Student: The target is the transcription antitermination protein NusB from Alicyclobacillaceae.

Target sequence: MLTRHEMRERALQALYQIDLGGASPQQAVVDVLAEDDNVQIRTVGYVQELVSGVSINLDVVDTVLKQALEGWQLDRVASVERNILRLAVYEIMVERDLDIATILDEAVRLAKDFSGNESGRFVNGVLAKVISIHPDREVLAQSVWKTITPEDDSEPGH

Starting minibinder: MKKKLSKKFVLYVPRLSGFIALAISNRPLTEEEIRAQYKEANEYYGDYFSEEDFVEVLEAIEERKDYVRYLFE

The predicted pose of the binder on its target:
Amino acid sequence: MLTRHEMRERALQALYQIDLGGASPQQAVVDVLAEDDNVQIRTVGYVQELVSGVSINLDVVDTVLKQALEGWQLDRVASVERNILRLAVYEIMVERDLDIATILDEAVRLAKDFSGNESGRFVNGVLAKVISIHPDREVLAQSVWKTITPEDDSEPGH
Amino acid sequence: MKKKLSKKFVLYVPRLSGFIALAISNRPLTEEEIRAQYKEANEYYGDYFSEEDFVEVLEAIEERKDYVRYLFE
């Protein structure tokens, strides 16, 4: 059974493949879980929700990140860091049961694991700015499609 | 580091824009195992999967084995 951190690692890897490789979200999820044995609904469902959720809401997520990046263009952020930030912003918007501190800690941990300590400081700084600009996550949540409904409503709601 | 290639079997529910994966196995699933995985997935999602979705999965299995996908060959 994968830990929540390991499931986030898989979600990041899938987002990276989508961003650089153009894989579909569904195929990317299956691909990143391919090395894990006997993957059950708890694992595939969690990873699938994160990857699809970011992908469906990419425009909103990226808009929030651009506001926080003060003079930096999002497309010039390293791909690993960009996708860590996307995942964290999505979680801030939809994971109401998770403390913001927990979301930031996990994002920094991912950045350290994949890129190093300086990447962790960068990710932390950007996410702190996101929270400063958007102190009410309930307002942010109003703009988000959740994908927990199995019927594929690939059309976003207004 | 060289990536190991292996066959994987994906149980999924088809959707208009893709699919929803329910399980990933190292071996083909029997019909009994498919029923068990579908039940667990439905409990995980609550009211999300219908009986019509389940019938569609079984028909796809009988007709074309669309519930099975190889990830690495």
């Amino acid at each position: 059974m994968l830990t929540r951190h390991e499931m986030r690692e898989r979600a990041l890897q899938a987002l990276y493949q989508i961003d650089l490789g153009g894989a579909s979200p569904q195929q990317a999820v299956v691909d990143v879980l391919a090395e894990d044995d006997n993957v059950q609904i708890r694992t595939v469902g969690y990873v699938q929700e994160l990857v699809s959720g970011v992908s469906i809401n990419l425009d909103v997520v990226d808009t929030v990140l651009k506001q926080a990046l003060e003079g930096w263009q999002l497309d010039r952020v390293a791909s690993v860091e960009r996708n860590i930030l996307r995942l964290a912003v999505y979680e801030i918007m939809v994971e109401r049961d998770l403390d913001i501190a927990t979301i930031l800690d996990e994002a920094v941990r991912l950045a350290k694991d994949f890129s190093g300590n300086e990447s962790g400081r960068f990710v932390n700084g950007v996410l702190a700015k996101v929270i400063s600009i958007h102190p009410d996550r309930e307002v942010l949540a109003q703009s988000v499609w959740k994908t927990i409904t199995p019927e594929d409503d690939s059309e976003p709601g207004h | 580091m060289k990536k190991k290639l292996s066959k994987k079997f994906v149980l999924y529910v088809p959707r208009l824009s893709g699919f929803i994966a329910l399980a990933i196995s190292n071996r083909p699933l029997t019909e009994e195992e498919i029923r068990a995985q579908y039940k667990e997935a439905n409990e995980y999602y609550g009211d999300y999967f219908s009986e019509e979705d389940f019938v569609e999965v079984l028909e796809a299995i009988e007709e074309r084995k669309d519930y099975v996908r190889y990830l690495f060959e």

All structures and binding effects here come from prediction, not from laboratory measurement.

What happens with binder edits I20→V and F49→L? I20 rests against target P150, while F49 has no stable partner.

Tutor: The variant ranks worse, with no reliable placement on the target. Shortening I20 may loosen its fit, though F49→L could also contribute. The start remains the working design.

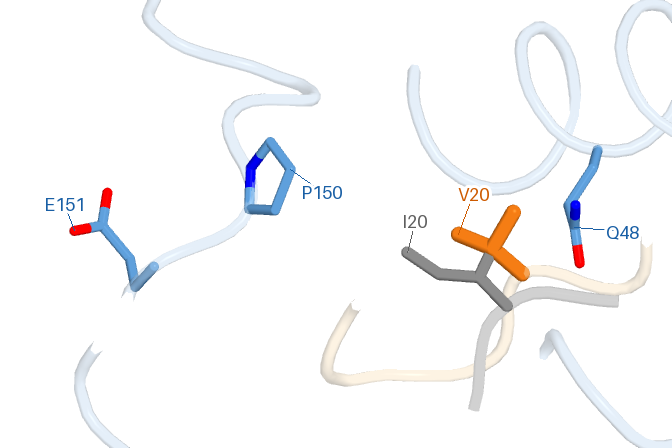
I20→V near target Q48, P150 and E151, with the old side chain gray, the new orange and target residues blue. In every panel, a dashed line is a polar contact in that particular model; the discussion ignores those that don't recur across predictions.

Student: What about V10→A, A41→F and Y44→R? V10 touches target V30, while A41 and Y44, on the binder's first helix, cover target I41. Y44 also reaches target R42 and G45.

Tutor: This is predicted to be severely damaging, and no dependable pose emerges. Phenylalanine might crowd target I41, and arginine might repel target R42.

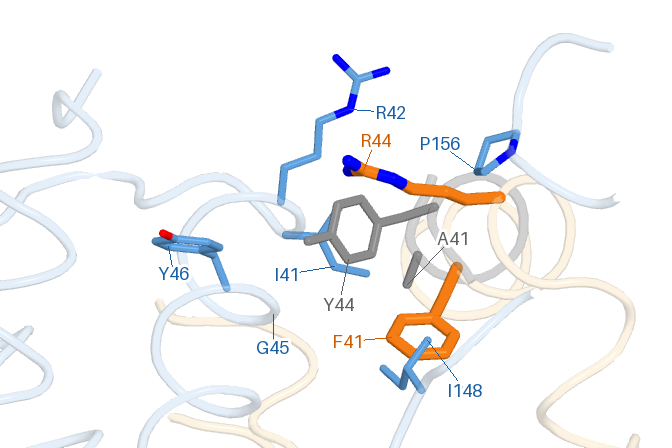
Y44→R and A41→F near target I41, R42 and G45.

Student: And K8→V, I24→L and Y44→L? K8 bonds to target A34's backbone and pairs with target D37. I24, on the second strand, meets target L33 and V39, and Y44 covers target I41.

Tutor: It ranks far worse, its placement uncertain. Valine cannot form a salt bridge and leucine lacks tyrosine's broad ring, so several losses may combine.

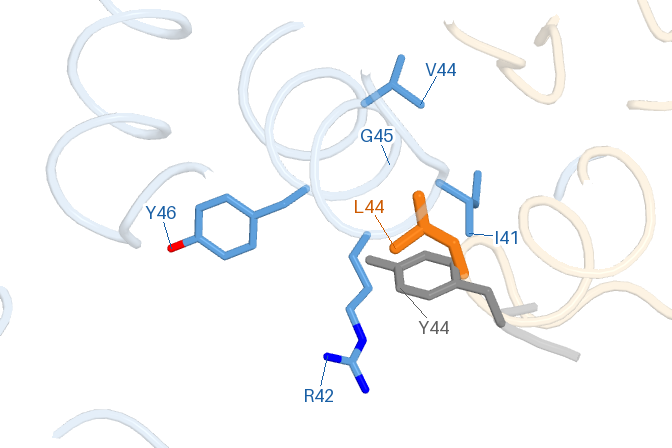
Y44→L, overlaid on the earlier pose, near target I41, R42 and G45.

Student: How do F19→P, A21→I and Q37→E fare? F19 lies against target Q26 and V30, A21's backbone bonds to target Q48, and Q37 grazes target Q40.

Tutor: They are predicted to improve binding and enter the working design. I21 keeps the backbone bond and nestles among target Q26, V29, V44 and Q48, plausibly filling space that alanine leaves empty. P19 still meets target Q26, and E37 hydrogen-bonds to target Q40. No edit can take sole credit.

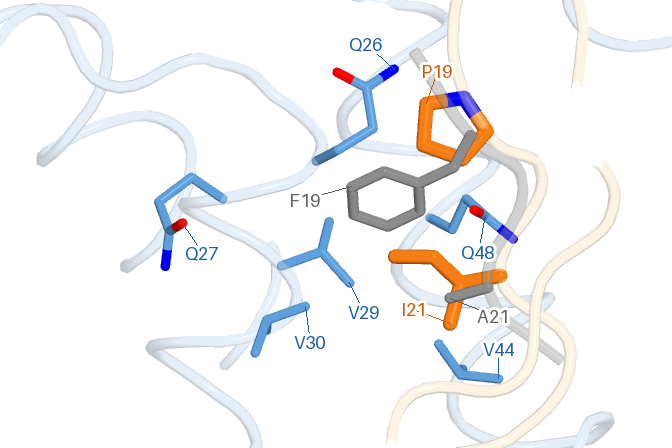
A21→I and F19→P near target Q26, V29, V44 and Q48.

Student: What if I21→F in that pocket joins N26→D and Y44→R? N26 bonds to target D37 and N38, and Y44 now also bonds to target Y46's backbone.

Tutor: That is computed to be highly unfavorable, leaving no trustworthy pose. The ring may overfill the pocket, aspartate may repel target D37, and Y44 is lost too.

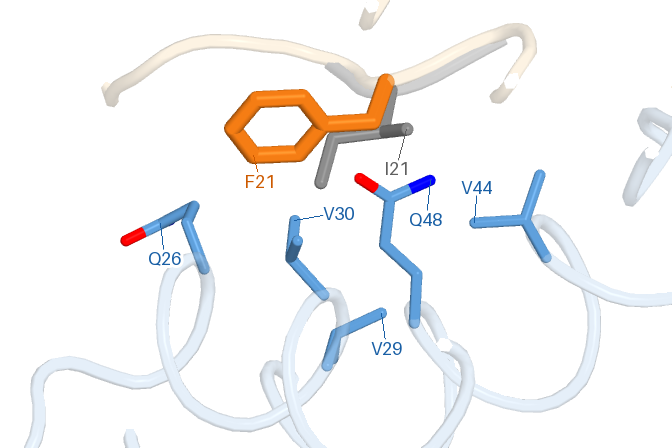
I21→F, overlaid on the earlier pose, near target Q26, V29 and V44.

Student: What of R15→A, E40→L and A41→P? Loop residue R15 has no regular contact, E40 brushes target I41, and A41 sits against it.

Tutor: The variant ranks much worse and cannot be placed reliably. Proline lacks the backbone hydrogen that helices need, so it may distort the helix facing target I41.

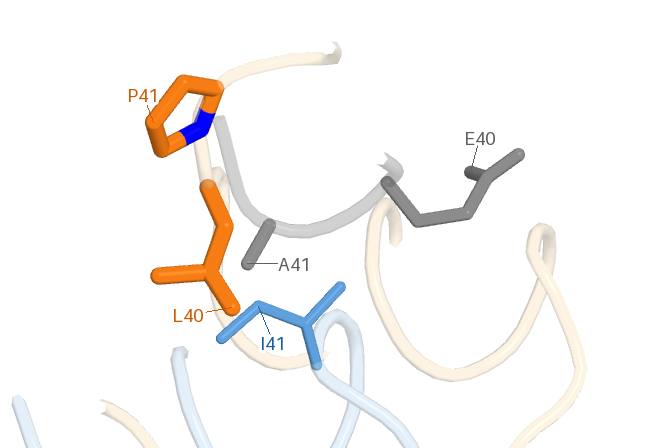
A41→P and E40→L, overlaid on the earlier pose, beside target I41.

Student: And P19→F, I20→V and Y48→L? P19 meets target Q26, I20 meets target I148, and Y48 lies along target I148, T149 and P150.

Tutor: They are predicted to impair binding. F19 and L48 keep those partners, but V20 only skims target Q48, the pose moves, and N26 loses its backbone bond to target N38. Smaller side chains may support the target's tail less well.

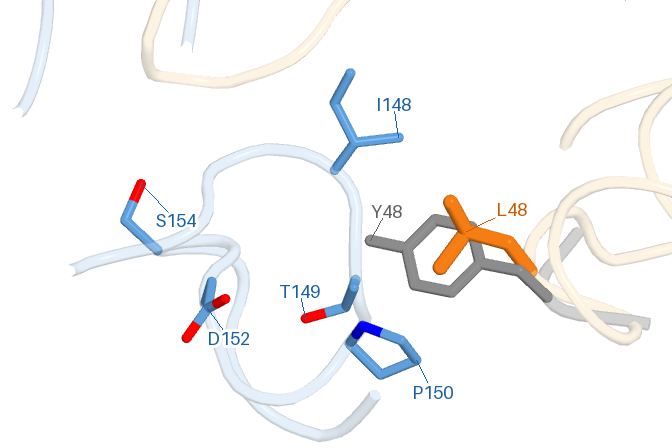
Y48→L near target I148, T149 and P150.

Student: Neither L16, in a loop, nor E59, in the second helix, holds a contact. What do L16→P and E59→R do?

Tutor: The pair is predicted to be advantageous, so both join the working design. P16 leans on target D153, Y48 gains a bond to target P150's backbone, and R59 remains unengaged. Proline may stiffen the loop facing the tail.

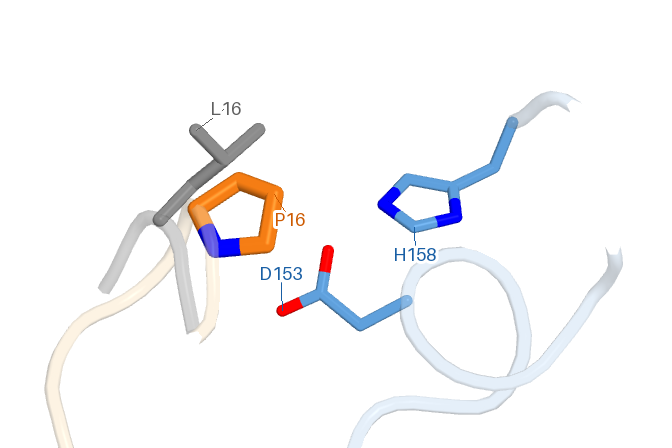
L16→P near target D153 and H158.

Student: How about R15→N and Y70→F? R15 lightly touches target D153, and Y70, on the third strand, has no consistent partner.

Tutor: This ranks worse, although N15 bonds to target I148's backbone and P19 gains a backbone bond to target Q26. Perhaps the acidic tail prefers a positive neighbor, but the contacts leave the cause open.

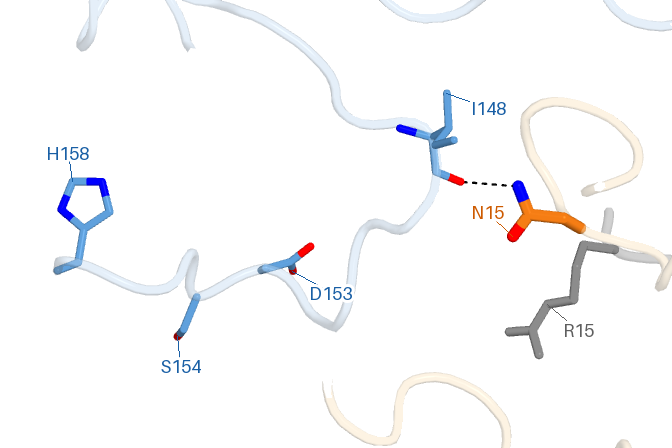
R15→N near target I148, D153 and S154.

Student: And I21→L with Y45→R? I21 occupies the pocket by target V29 and V44, and Y45 rests on target T149.

Tutor: The result is computed to be strongly unfavorable, with no credible pose. Leucine branches differently and suits strands less than isoleucine, but losing Y45's ring could matter as much.

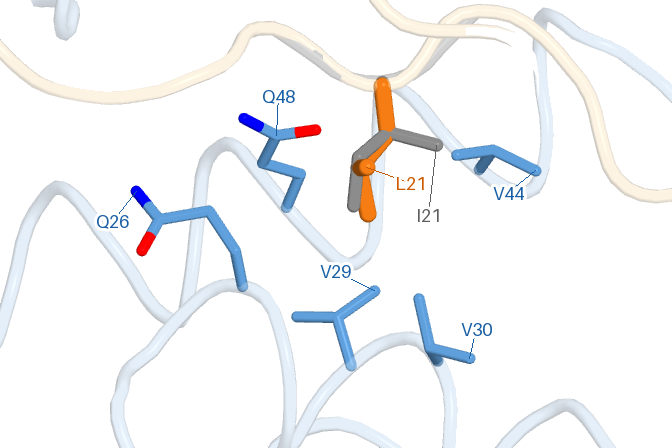
I21→L near target Q26, V29 and V44.

Student: What follows from P16→L, S25→T and E37→Q? P16 contacts target D153, strand residue S25 is unengaged, and E37 now just brushes target Q40.

Tutor: The variant ranks worse. L16 loses the tail contact, and I21 draws away from target Q26 and Q48. T25 only grazes target N38, and Q37 target Q40 and I41. This fits a useful role for P16 without isolating it.

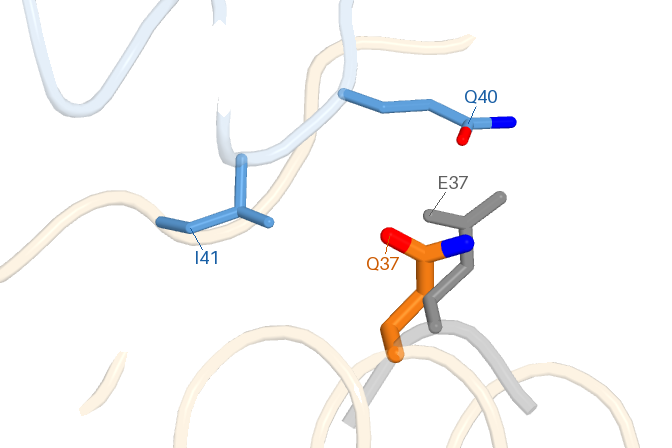
E37→Q near target Q40 and I41.

Student: What about K3→M, E37→Q and Y44→H? K3 has no lasting contact, E37 skims target Q40, and Y44 covers target I41 and G45.

Tutor: They are predicted to impair binding greatly, and the pose is unresolved. Histidine may be too small and polar here. Every Y44 replacement so far ranks far worse, though always alongside other edits.

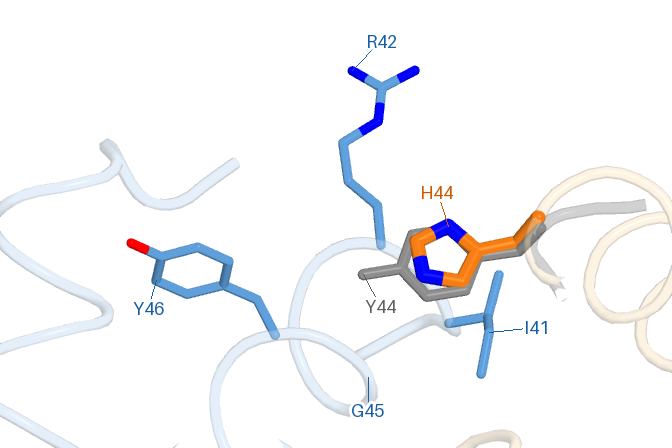
Y44→H near target I41, G45 and Y46.

Student: And I20→L, Y48→T and Y70→I? I20 grazes target Q48, I148 and T149, Y48 holds target T149 and P150, and Y70 is unengaged.

Tutor: This ranks far worse. T48 and I70 hold nothing, L20 only brushes target Q48, and A41 and Y45 lose hold of target I41 and T149, respectively. Threonine is probably too short to replace tyrosine's ring and hydrogen bond.

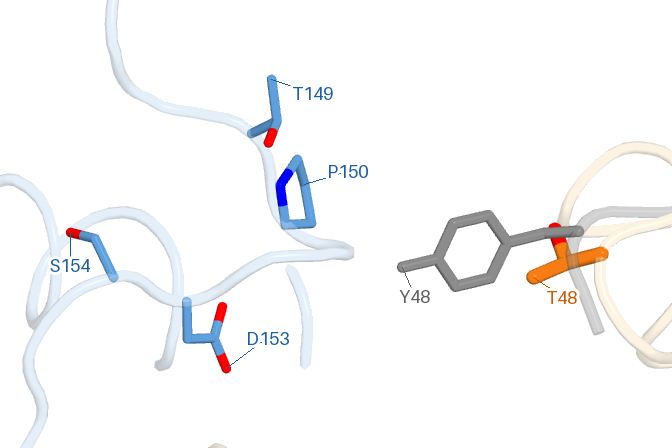
Y48→T near target T149 and P150.

Student: How do L22→I, S25→T and E40→A do? L22, on the second strand, brushes target Q40, I41 and V44. S25 is free, and E40 skims target I41.

Tutor: They are computed to be favorable and become part of the working design. I22 presses against target I41 and pairs with it backbone to backbone. T25 and A40 only graze target N38 and I41, respectively. Isoleucine and threonine favor strands, which may steady the pairing.

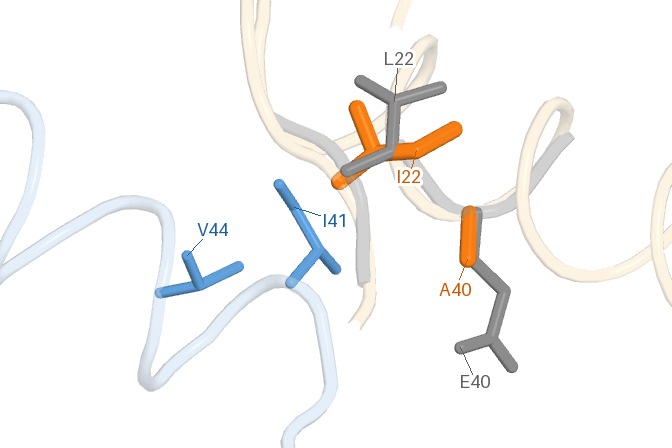
L22→I and E40→A near target I41 and V44.

Student: What about E43→D and R64→G in the helices, with D66→N in a loop? None has a stable target partner.

Tutor: The variant ranks worse. The new residues stay unengaged, yet R15, P16 and S17 lose contacts with target D153. Glycine might loosen the second helix, but no direct contact explains the loss.

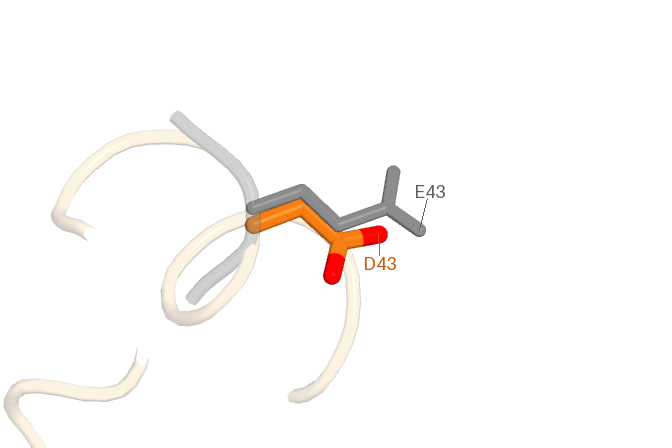
E43→D, with no target residue close enough to draw.

Student: And E43→D with R69→D and L71→D? E43 is free. On the third strand, R69 skims target Q27, V30 and D31, and L71 rests on target A34.

Tutor: This is predicted to be tolerated, ranking about level, so the working design stands. None of the aspartates engages the target, while Y70 settles against target V30, perhaps compensating. That makes E43→D a less likely cause of the previous decline.

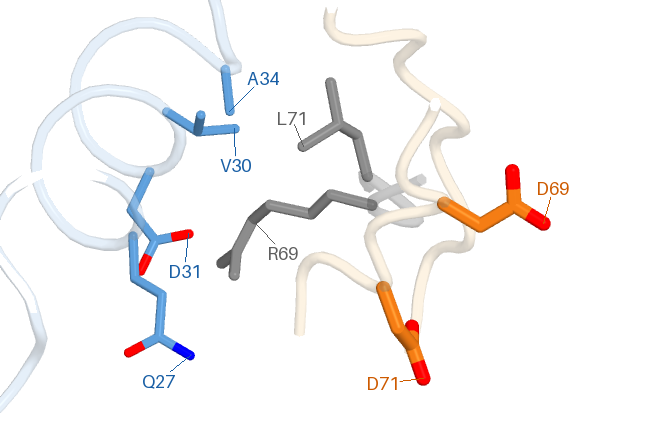
R69→D and L71→D near target Q27, V30, D31 and A34.

Student: What do A60→E and Y67→E do? A60, in the second helix, has no partner, while third-strand Y67 lies on target V30.

Tutor: They are predicted to be damaging. Neither glutamate engages the target, and although F72 reaches target V30, residues 15 to 17 lose contacts with target D153. Charge probably suits valine's nonpolar surface poorly.

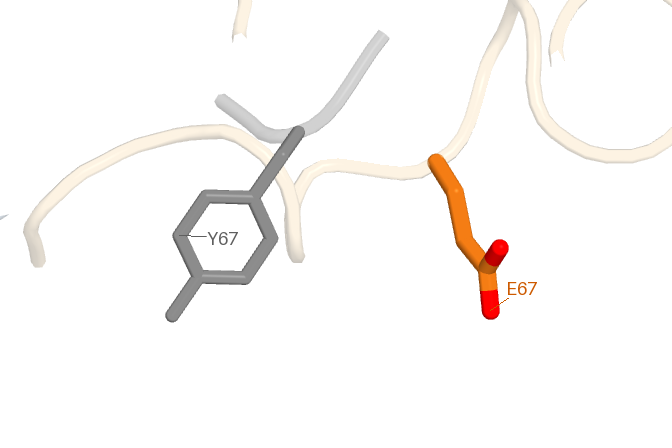
Y67→E, with the old binder overlaid on the new pose and no target residue close enough to draw.

Student: And T30→S in a loop, with V55→E in the second helix? Neither holds the target.

Tutor: The ranking is essentially unchanged, and neither edit is kept. Both positions remain unengaged, which probably explains it.

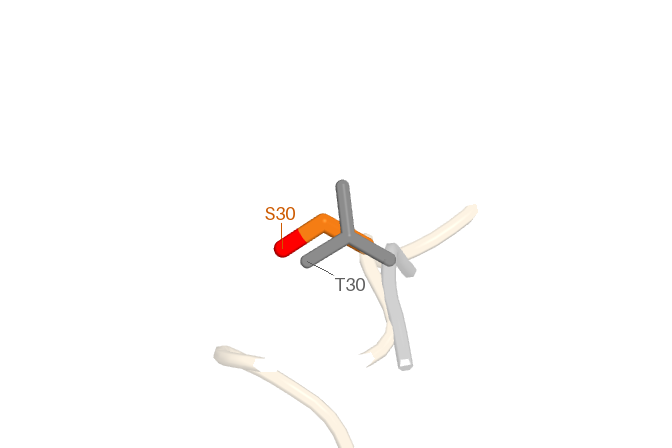
T30→S, with no target residue close enough to draw.

Student: Which design is best overall?

Tutor: The working design carrying L16→P, F19→P, A21→I, L22→I, S25→T, Q37→E, E40→A and E59→R. It ranks far better than the start, with a confidently predicted interface.

Final sequence: MKKKLSKKFVLYVPRPSGPIIIAITNRPLTEEEIRAEYKAANEYYGDYFSEEDFVEVLRAIEERKDYVRYLFE

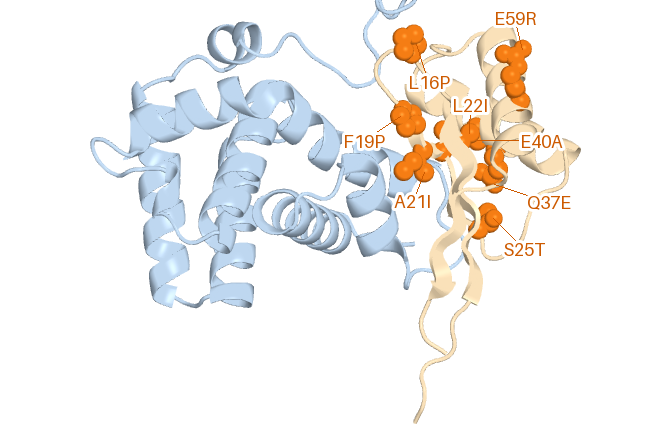
The final complex, target pale blue and binder pale orange, with changed side chains as orange spheres.

Student: So what does this target want from a binder?

Tutor: The predictions favor an isoleucine-rich strand, with I21 against target V29 and V44, and I22 and I24 pairing backbones with target I41 and V39. They favor a small A41 and an aromatic Y44 over target I41, and nonpolar cover for target V30 from V10, I24 and Y67. At the target's tail, Y45 and Y48 lie on T149 and P150, while positive R15, rigid P16 and hydrogen-bonding S17 hold D153.

Binder positions 30, 43, 55, 69 and 71 look more forgiving. Since the edits come in groups, the cautions are inferences: avoid replacing Y44, shrinking Y48, reshaping I20 or I21, charging positions 45 or 67, and putting proline or glycine into the helices.